Designing a minibinder for a Chitinophagaceae cell division protein

This site poses a problem of mixed chemistry. Leucines, a valine and aromatic rings form an oily surface, bordered by charged and polar groups. A binder has to cover the oily part without crowding it or leaving polar groups buried and unpaired.

The target is a cell division protein from Chitinophagaceae, possibly a single domain of it: MATIKTSLQINAPVKIVFDLCRSIDLHIVSTQGSNEKAIAGVMTGLIEQDEKVTWEAKHLFRTRQFETLISAMTPYEYFRDEMIRGDFKSFYHEHFFEPNEKGTLMTDKVKLEAPYGLLGKLVNELYLKNYIKKFLLKRNLVIKQYAESGEWKTILNSND

The starting binder is a helical protein of 86 residues: MEELLEKLYEEIKEESKGMNPDEAEDLGIWAVIIVASLRFLYDMTDEEQELIAEILKLAEELFGGDEEKLNEIAEEPKEDMAEMSN

Predicted complex (target, then binder):
């Protein structure tokens, strides 16, 4: 089991930051033109508790499908997504949002387990922790950019 | 390190039994990533290099003999780690 935790201060209201984090449209943008796309489930807009989305993207030298379920949500404070179908043994992502005087402190906690026993344990420690951490940091900087620059309006206002 | 590489080789062989092509490819990808990472992080003895070569040969079989794919995957950990050191 690999565990990753990252925090990022975002100088924008918590409502904006939270809604950007659950926006299917921003997730597509936040991969900076990668081949990541929603192929089933909630395909646009803001995902809600008990809803699913299936992602398809090239990760780790293969095109992979990753179906996630939003299994918990407390609006503007927290939500949790879990992999229900994909190439990991388990993948579990918690999102925390704490308003403060400068805006919002956003914290991500990811727990994942690669398949294939001892090989998976070594891959978790030697490679996957860093790979996922880099992916999260890159994604989170795009969220910060959109939230702080006013670009969030192109994502959230178009969804009414 | 030699004992770890021997265990990895045996586990890859055991896990590969009965795999469909997609599972076999994924197992092969993970195998190459791990031994390339270990080779980058640690100085390997001649015996350990031979075990790595055996693991890489097994991974190539899992790709259906695609040597180009094996080489592509093996180079990625070096590039990632070099970027982190900057």

All structures and outcomes here are predicted by a model, and none is measured. Each candidate is made from the current lead, initially the starting design, and compared with it. Replaced residues belong to the binder, and the residues they touch belong to the target.

What happens with tryptophan in place of Glu11 and glutamate in place of Asp80? Glu11 rests on the target's Leu118 and hydrogen bonds to its backbone, while Asp80 hydrogen bonds to Tyr127.

Result: The modelled interface deteriorates, and the binder cannot be placed reliably. Disturbing either hydrogen bond could contribute.

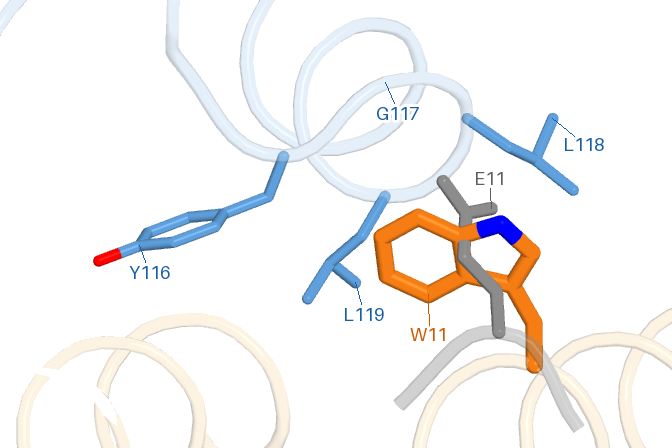
Tryptophan in place of Glu11 near Tyr116, Leu118 and Leu119, with the old side chain gray, the new one orange and target residues blue. These views use one predicted model apiece and draw its polar contacts as dashes; the text counts only contacts that most of the models share.

How does a candidate fare with serine in place of Asp26, phenylalanine in place of Leu27, threonine in place of Ile33 and valine in place of Ile73? Asp26 forms a salt bridge with Arg64, and the others lie against Tyr116, Tyr127 and Phe61, respectively.

Result: By the model, it is less likely to bind. Its position is uncertain, so no single replacement can be blamed.

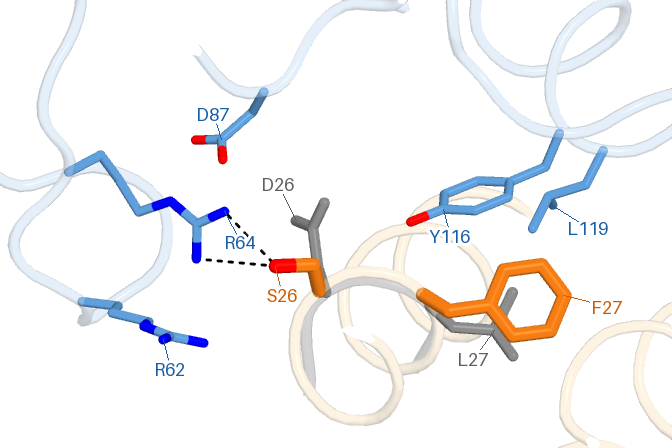
Serine in place of Asp26 and phenylalanine in place of Leu27, near the target's Arg62, Arg64 and Tyr116.

What about tryptophan in place of Ala31 and valine in place of Glu76? Ala31 grazes Leu119, and Glu76 leans on Phe61.

Result: The modelled interface deteriorates, with no dependable binding geometry. Tryptophan may be too large for the alanine's space.

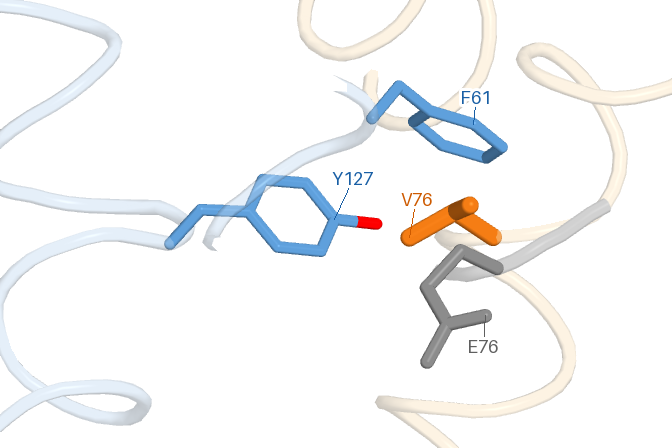
Valine in place of Glu76, beside the target's Phe61 and Tyr127.

What follows from threonine in place of Trp30 and glutamine in place of Glu76? Trp30, on the binder's second helix, reaches Leu60, Tyr116, Leu119, Val123 and Leu128. Glu76 touches Phe61.

Result: The modelled interface improves greatly, and this becomes the current lead. Thr30 touches only Leu119 and Val123, and Gln76 stays on Phe61. The binder's Glu11 now reaches Leu119, and its Ile33 reaches Val123. Removing the bulky ring may let the helices settle closer, though losing a charge beside Phe61 could also help.

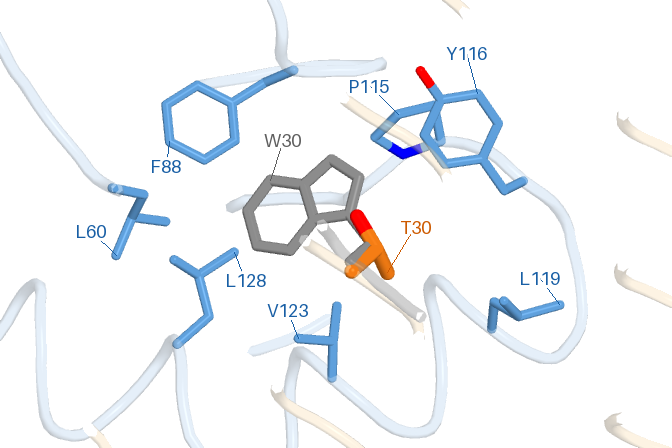
Threonine in place of Trp30, among the target's Leu60, Tyr116, Leu119, Val123 and Leu128.

How does the model respond to methionine in place of both Glu23 and Ile29, aspartate in place of Glu72 and tyrosine in place of Met84? Glu23 brushes Tyr116, Ile29 covers Phe61 and Arg62, Glu72 skims Phe61, and Met84 meets Asn130.

Result: This candidate is much less likely to bind, by the model. Met29 shifts toward Leu60, and Tyr84 meets Lys134. The binder's Glu25 loses its salt bridge to Arg62, while its Asp26 loses a hydrogen bond to Tyr116 and nears the target's like-charged Asp87. That disrupted polar edge probably matters.

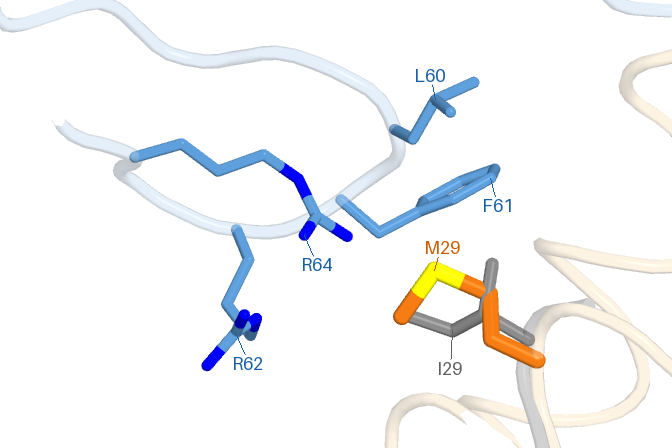
Methionine in place of Ile29, near the target's Leu60, Phe61 and Arg62.

What does tryptophan in place of Met84 do alone? The methionine, on the fourth helix, lies against Asn130.

Result: The modelled interface improves, and the current lead takes on Trp84. It spans Tyr127, Asn130, Tyr131 and Lys134, so its broad ring appears to suit this stretch of target helix.

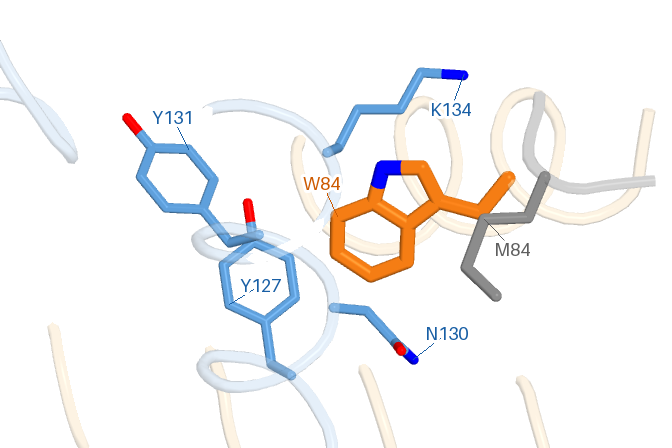
Tryptophan in place of Met84, with the target's Tyr127, Asn130, Tyr131 and Lys134.

What comes of leucine in place of Gln76 and aspartate in place of Glu83? Gln76 contacts Phe61, and Glu83 only just reaches Lys134.

Result: Binding becomes less likely in the model. Leu76 adds contact with Tyr127, but the binder's Pro77 loses it, and Asp83 remains marginal. These contacts do not clearly explain the decline.

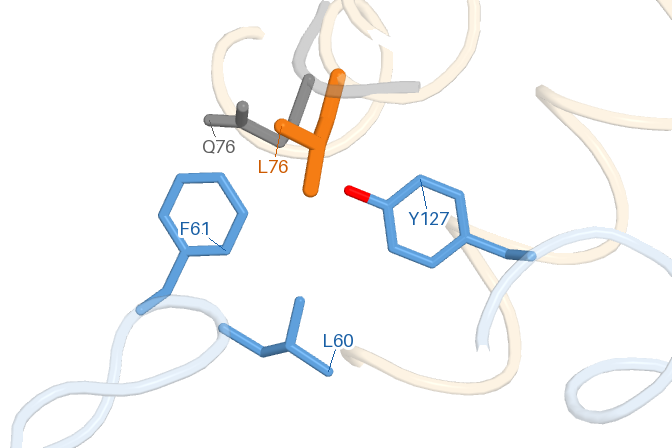
Leucine in place of Gln76, near the target's Leu60, Phe61 and Tyr127.

What is the effect of asparagine in place of Asp26? The aspartate forms a salt bridge with Arg64, and both touches and hydrogen bonds to Tyr116.

Result: The modelled interface is essentially unchanged, and the current lead stays. Asn26 hydrogen bonds to both partners, suggesting that the charge is dispensable.

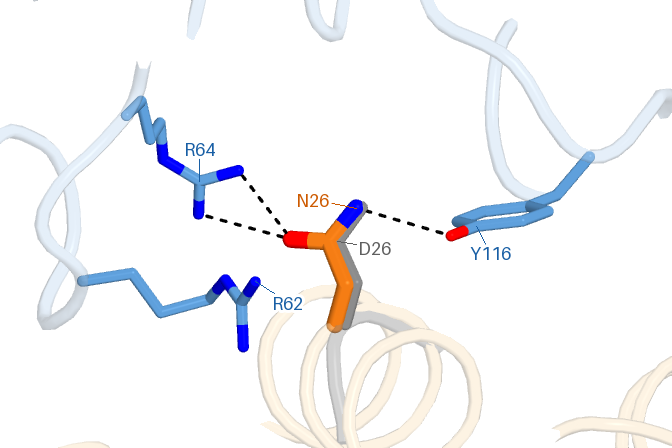
Asparagine in place of Asp26, with the target's Arg62, Arg64 and Tyr116.

What if asparagine in place of Asp26 comes with aspartate in place of Glu11, methionine in place of Leu38 and serine in place of Pro77? Asp26 pairs with Arg64 and Tyr116, Glu11 touches Leu118 and Leu119, Leu38 meets Leu126, and Pro77 meets Tyr127.

Result: The model finds binding more likely, and all four enter the current lead. Asn26 keeps both hydrogen bonds, while the other new residues touch only lightly. The binder's Asp22 gains a backbone hydrogen bond to Arg62 and its Ile33 reaches Phe61, although Thr30 leaves Leu119 and Glu25 lies less closely against Arg62. Since Asn26 alone changes little, the others or the combination probably account for the gain.

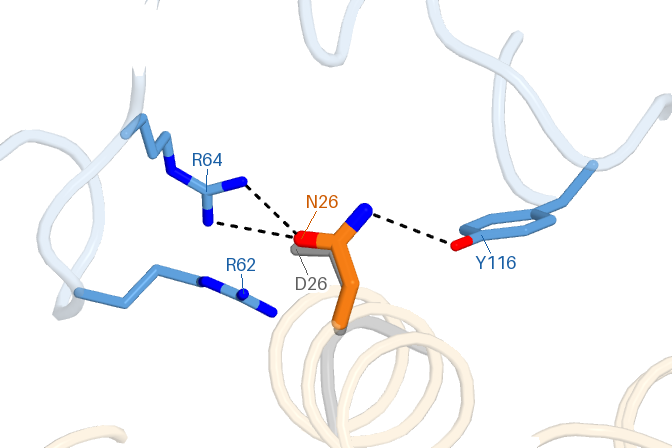
Asparagine in place of Asp26, near the target's Arg62, Arg64 and Tyr116.

How about valine in place of Ile34, tyrosine in place of Leu41 and serine in place of Asp80? Ile34 sits against Leu119, Leu122 and Val123, Leu41 grazes Leu126, and Asp80 touches and hydrogen bonds to Tyr127.

Result: The modelled interface improves, making this the current lead. Val34 keeps the same partners, Tyr41 brushes Leu126 and Asn130, and Ser80 touches Tyr127 without the hydrogen bond. The binder's Leu4, Thr30 and Ser77 gain contact with Leu118, Leu119 and Tyr127, respectively. Smaller side chains may permit a closer fit.

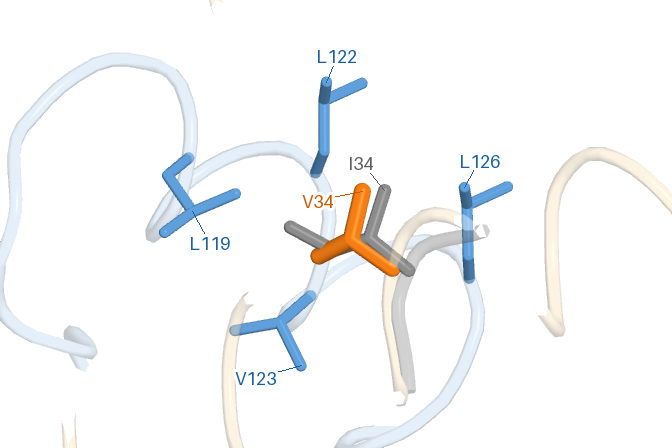
Valine in place of Ile34, facing the target's Leu119, Leu122, Val123 and Leu126.

What happens with arginine in place of Leu8, glutamine in place of Ala31 and methionine in place of Glu72? Leu8, on the first helix, nestles among Leu118, Leu119 and Leu122. Ala31 and Glu72 skim Leu119 and Phe61, respectively.

Result: The modelled interface deteriorates sharply, leaving no reliable placement. Putting a charge among the leucines is a plausible cause.

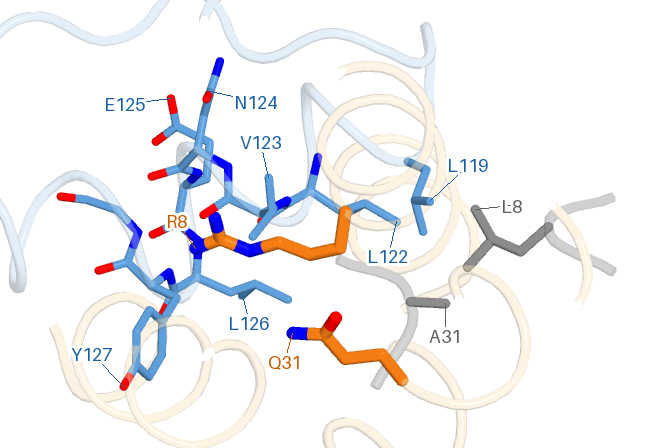
Arginine in place of Leu8 and glutamine in place of Ala31, overlaid on the current lead's pose near the target's Leu119, Leu122 and Val123.

What does proline in place of Val34 do? The valine contacts Leu119, Leu122 and Val123 from within the second helix.

Result: Binding is far less likely, by the model. Pro34 misses Leu119. The binder's Ile33, Ser37 and Trp84 lose Val123, Leu126 and Lys134, respectively, though Met81 gains Leu126. Proline lacks the backbone hydrogen a helix needs and probably distorts this one.

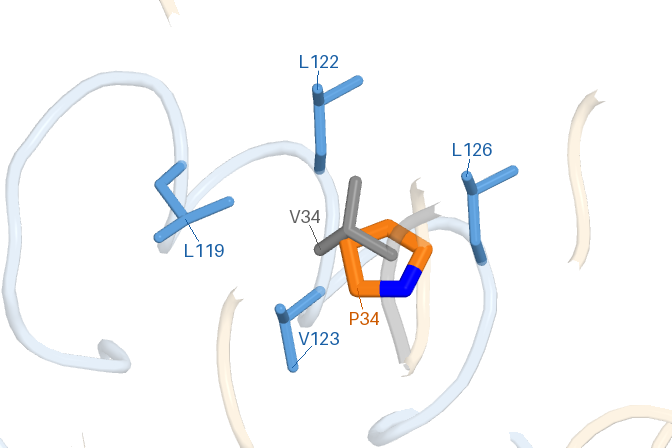
Proline in place of Val34, beside the target's Leu119, Leu122, Val123 and Leu126.

How do methionine in place of Ile12, aspartate in place of Glu25 and tyrosine in place of Trp84 fare? Ile12 touches Leu119, Glu25 forms a salt bridge with Arg62, and Trp84 spans Tyr127, Asn130, Tyr131 and Lys134.

Result: The modelled interface deteriorates. Asp25 keeps the salt bridge, but Met12 hardly reaches Leu119, and both Tyr84 and the binder's Ser77 lose Tyr127. New contacts elsewhere, including a hydrogen bond from Ser80 to Tyr127, apparently do not compensate.

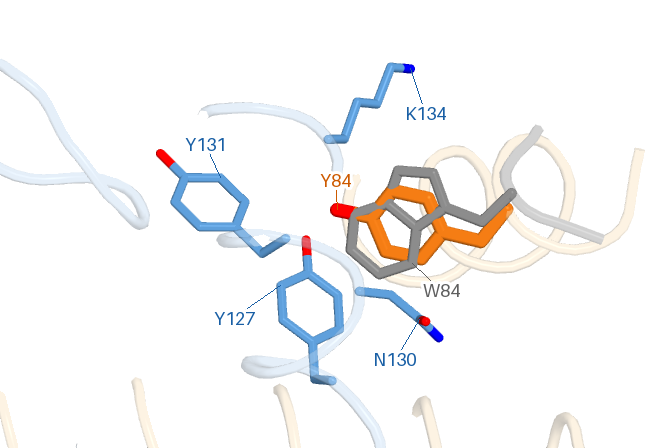
Tyrosine in place of Trp84, near the target's Tyr127, Asn130, Tyr131 and Lys134.

What about tyrosine in place of Ser37 and leucine in place of Trp84? Ser37 rests on Leu126, and Trp84 covers the patch from Tyr127 to Lys134.

Result: The model rates binding much less likely. Tyr37 adds Tyr127, but Leu84 merely brushes Asn130. The binder's Asp22, Ile33 and Ser77 also lose contacts. Losing the broad ring probably hurts, and Tyr37 may wedge the surfaces apart.

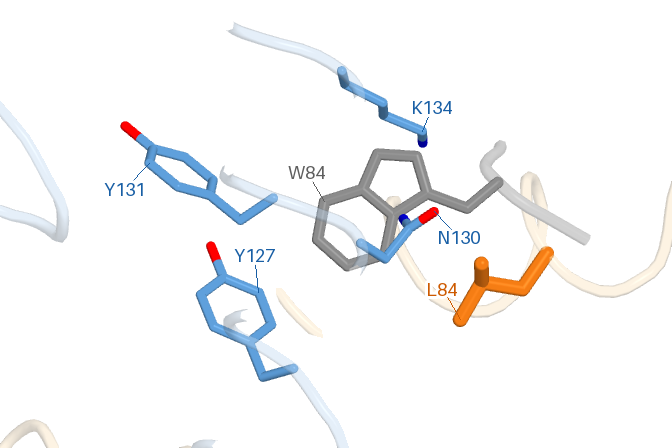
Leucine in place of Trp84, near the target's Tyr127, Asn130, Tyr131 and Lys134.

What follows from serine in place of Asp22? The aspartate has a backbone hydrogen bond with Arg62.

Result: By the model, binding is about as likely as before, so the current lead stays. Ser22 keeps that bond and adds another to Arg62, which the binder's Asn26 now also touches. Extra bonds here may simply trade against bonds to water.

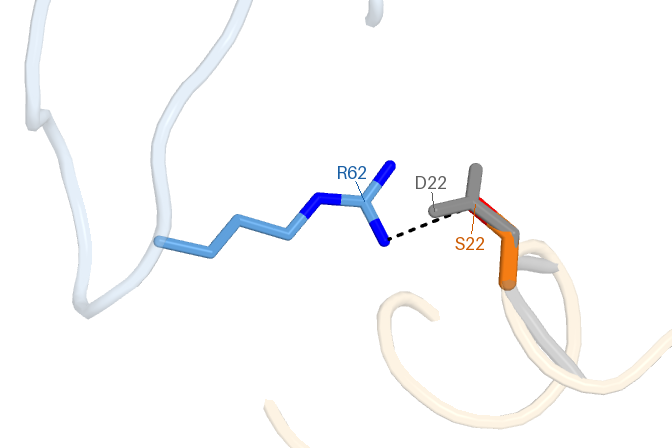
Serine in place of Asp22, beside the target's Arg62.

What comes of leucine in place of Ile12, glutamine in place of Leu27, methionine in place of Val34 and tryptophan in place of Met38? Ile12 meets Leu119, Leu27 meets Tyr116, Val34 contacts Leu119, Leu122 and Val123, and Met38 grazes Leu126.

Result: The modelled interface deteriorates severely, and the binder's position becomes uncertain. Added bulk against the target's helix may be responsible, as may the polar Gln27.

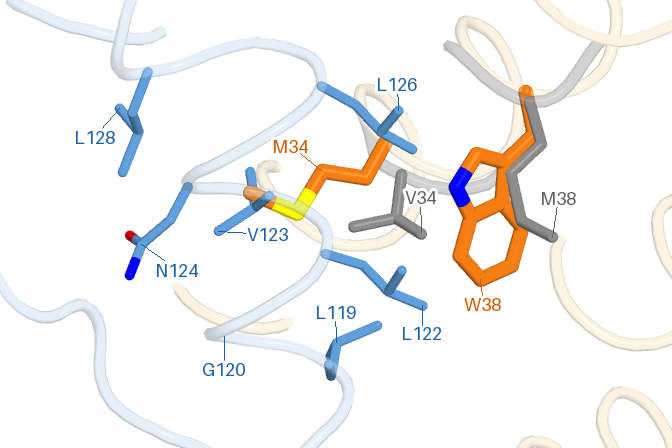
Methionine in place of Val34 and tryptophan in place of Met38, overlaid on the current lead's pose near the target's Leu119, Leu122, Val123 and Leu126.

The best design overall carries Asp11, Asn26, Thr30, Val34, Met38, Tyr41, Gln76, Ser77, Ser80 and Trp84. Its interface is confidently predicted, and by the model it is far more likely to bind than the starting design.

Its sequence is: MEELLEKLYEDIKEESKGMNPDEAENLGITAVIVVASMRFYYDMTDEEQELIAEILKLAEELFGGDEEKLNEIAEQSKESMAEWSN

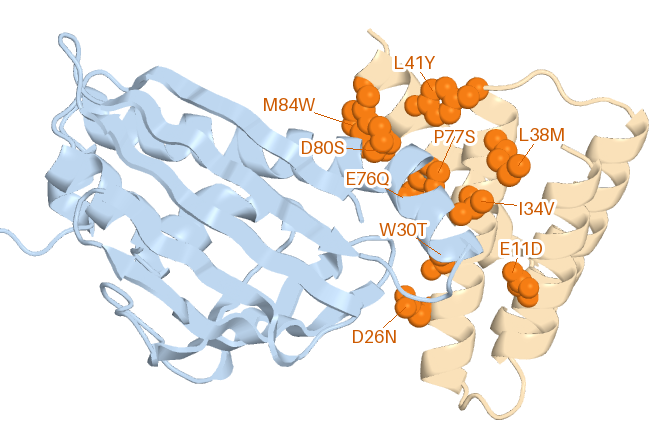
The final complex, with the target pale blue, the binder pale orange and side chains that differ from the start as orange spheres.

The predictions favor a close, nonpolar fit over the target's Leu118, Leu119, Leu122 and Val123, supplied by the binder's Leu4, Leu8, Ile12 and compact side chains at 30 and 34. The binder's Ile29, Ile33, Ile73 and Gln76 cover Phe61, while its small serines at 77 and 80 meet Tyr127. At the polar edge, the model favors an acid at binder position 25 for Arg62, and either aspartate or asparagine at 26 for Arg64 and Tyr116. The clearest single gain is tryptophan at 84, spread across the target's Tyr127, Asn130, Tyr131 and Lys134.

The predictions argue against proline at binder position 34. Less certainly, because these replacements come in groups, they also disfavor a charge at 8, bulky side chains at 30, 31, 37 and 38, and a smaller residue at 84.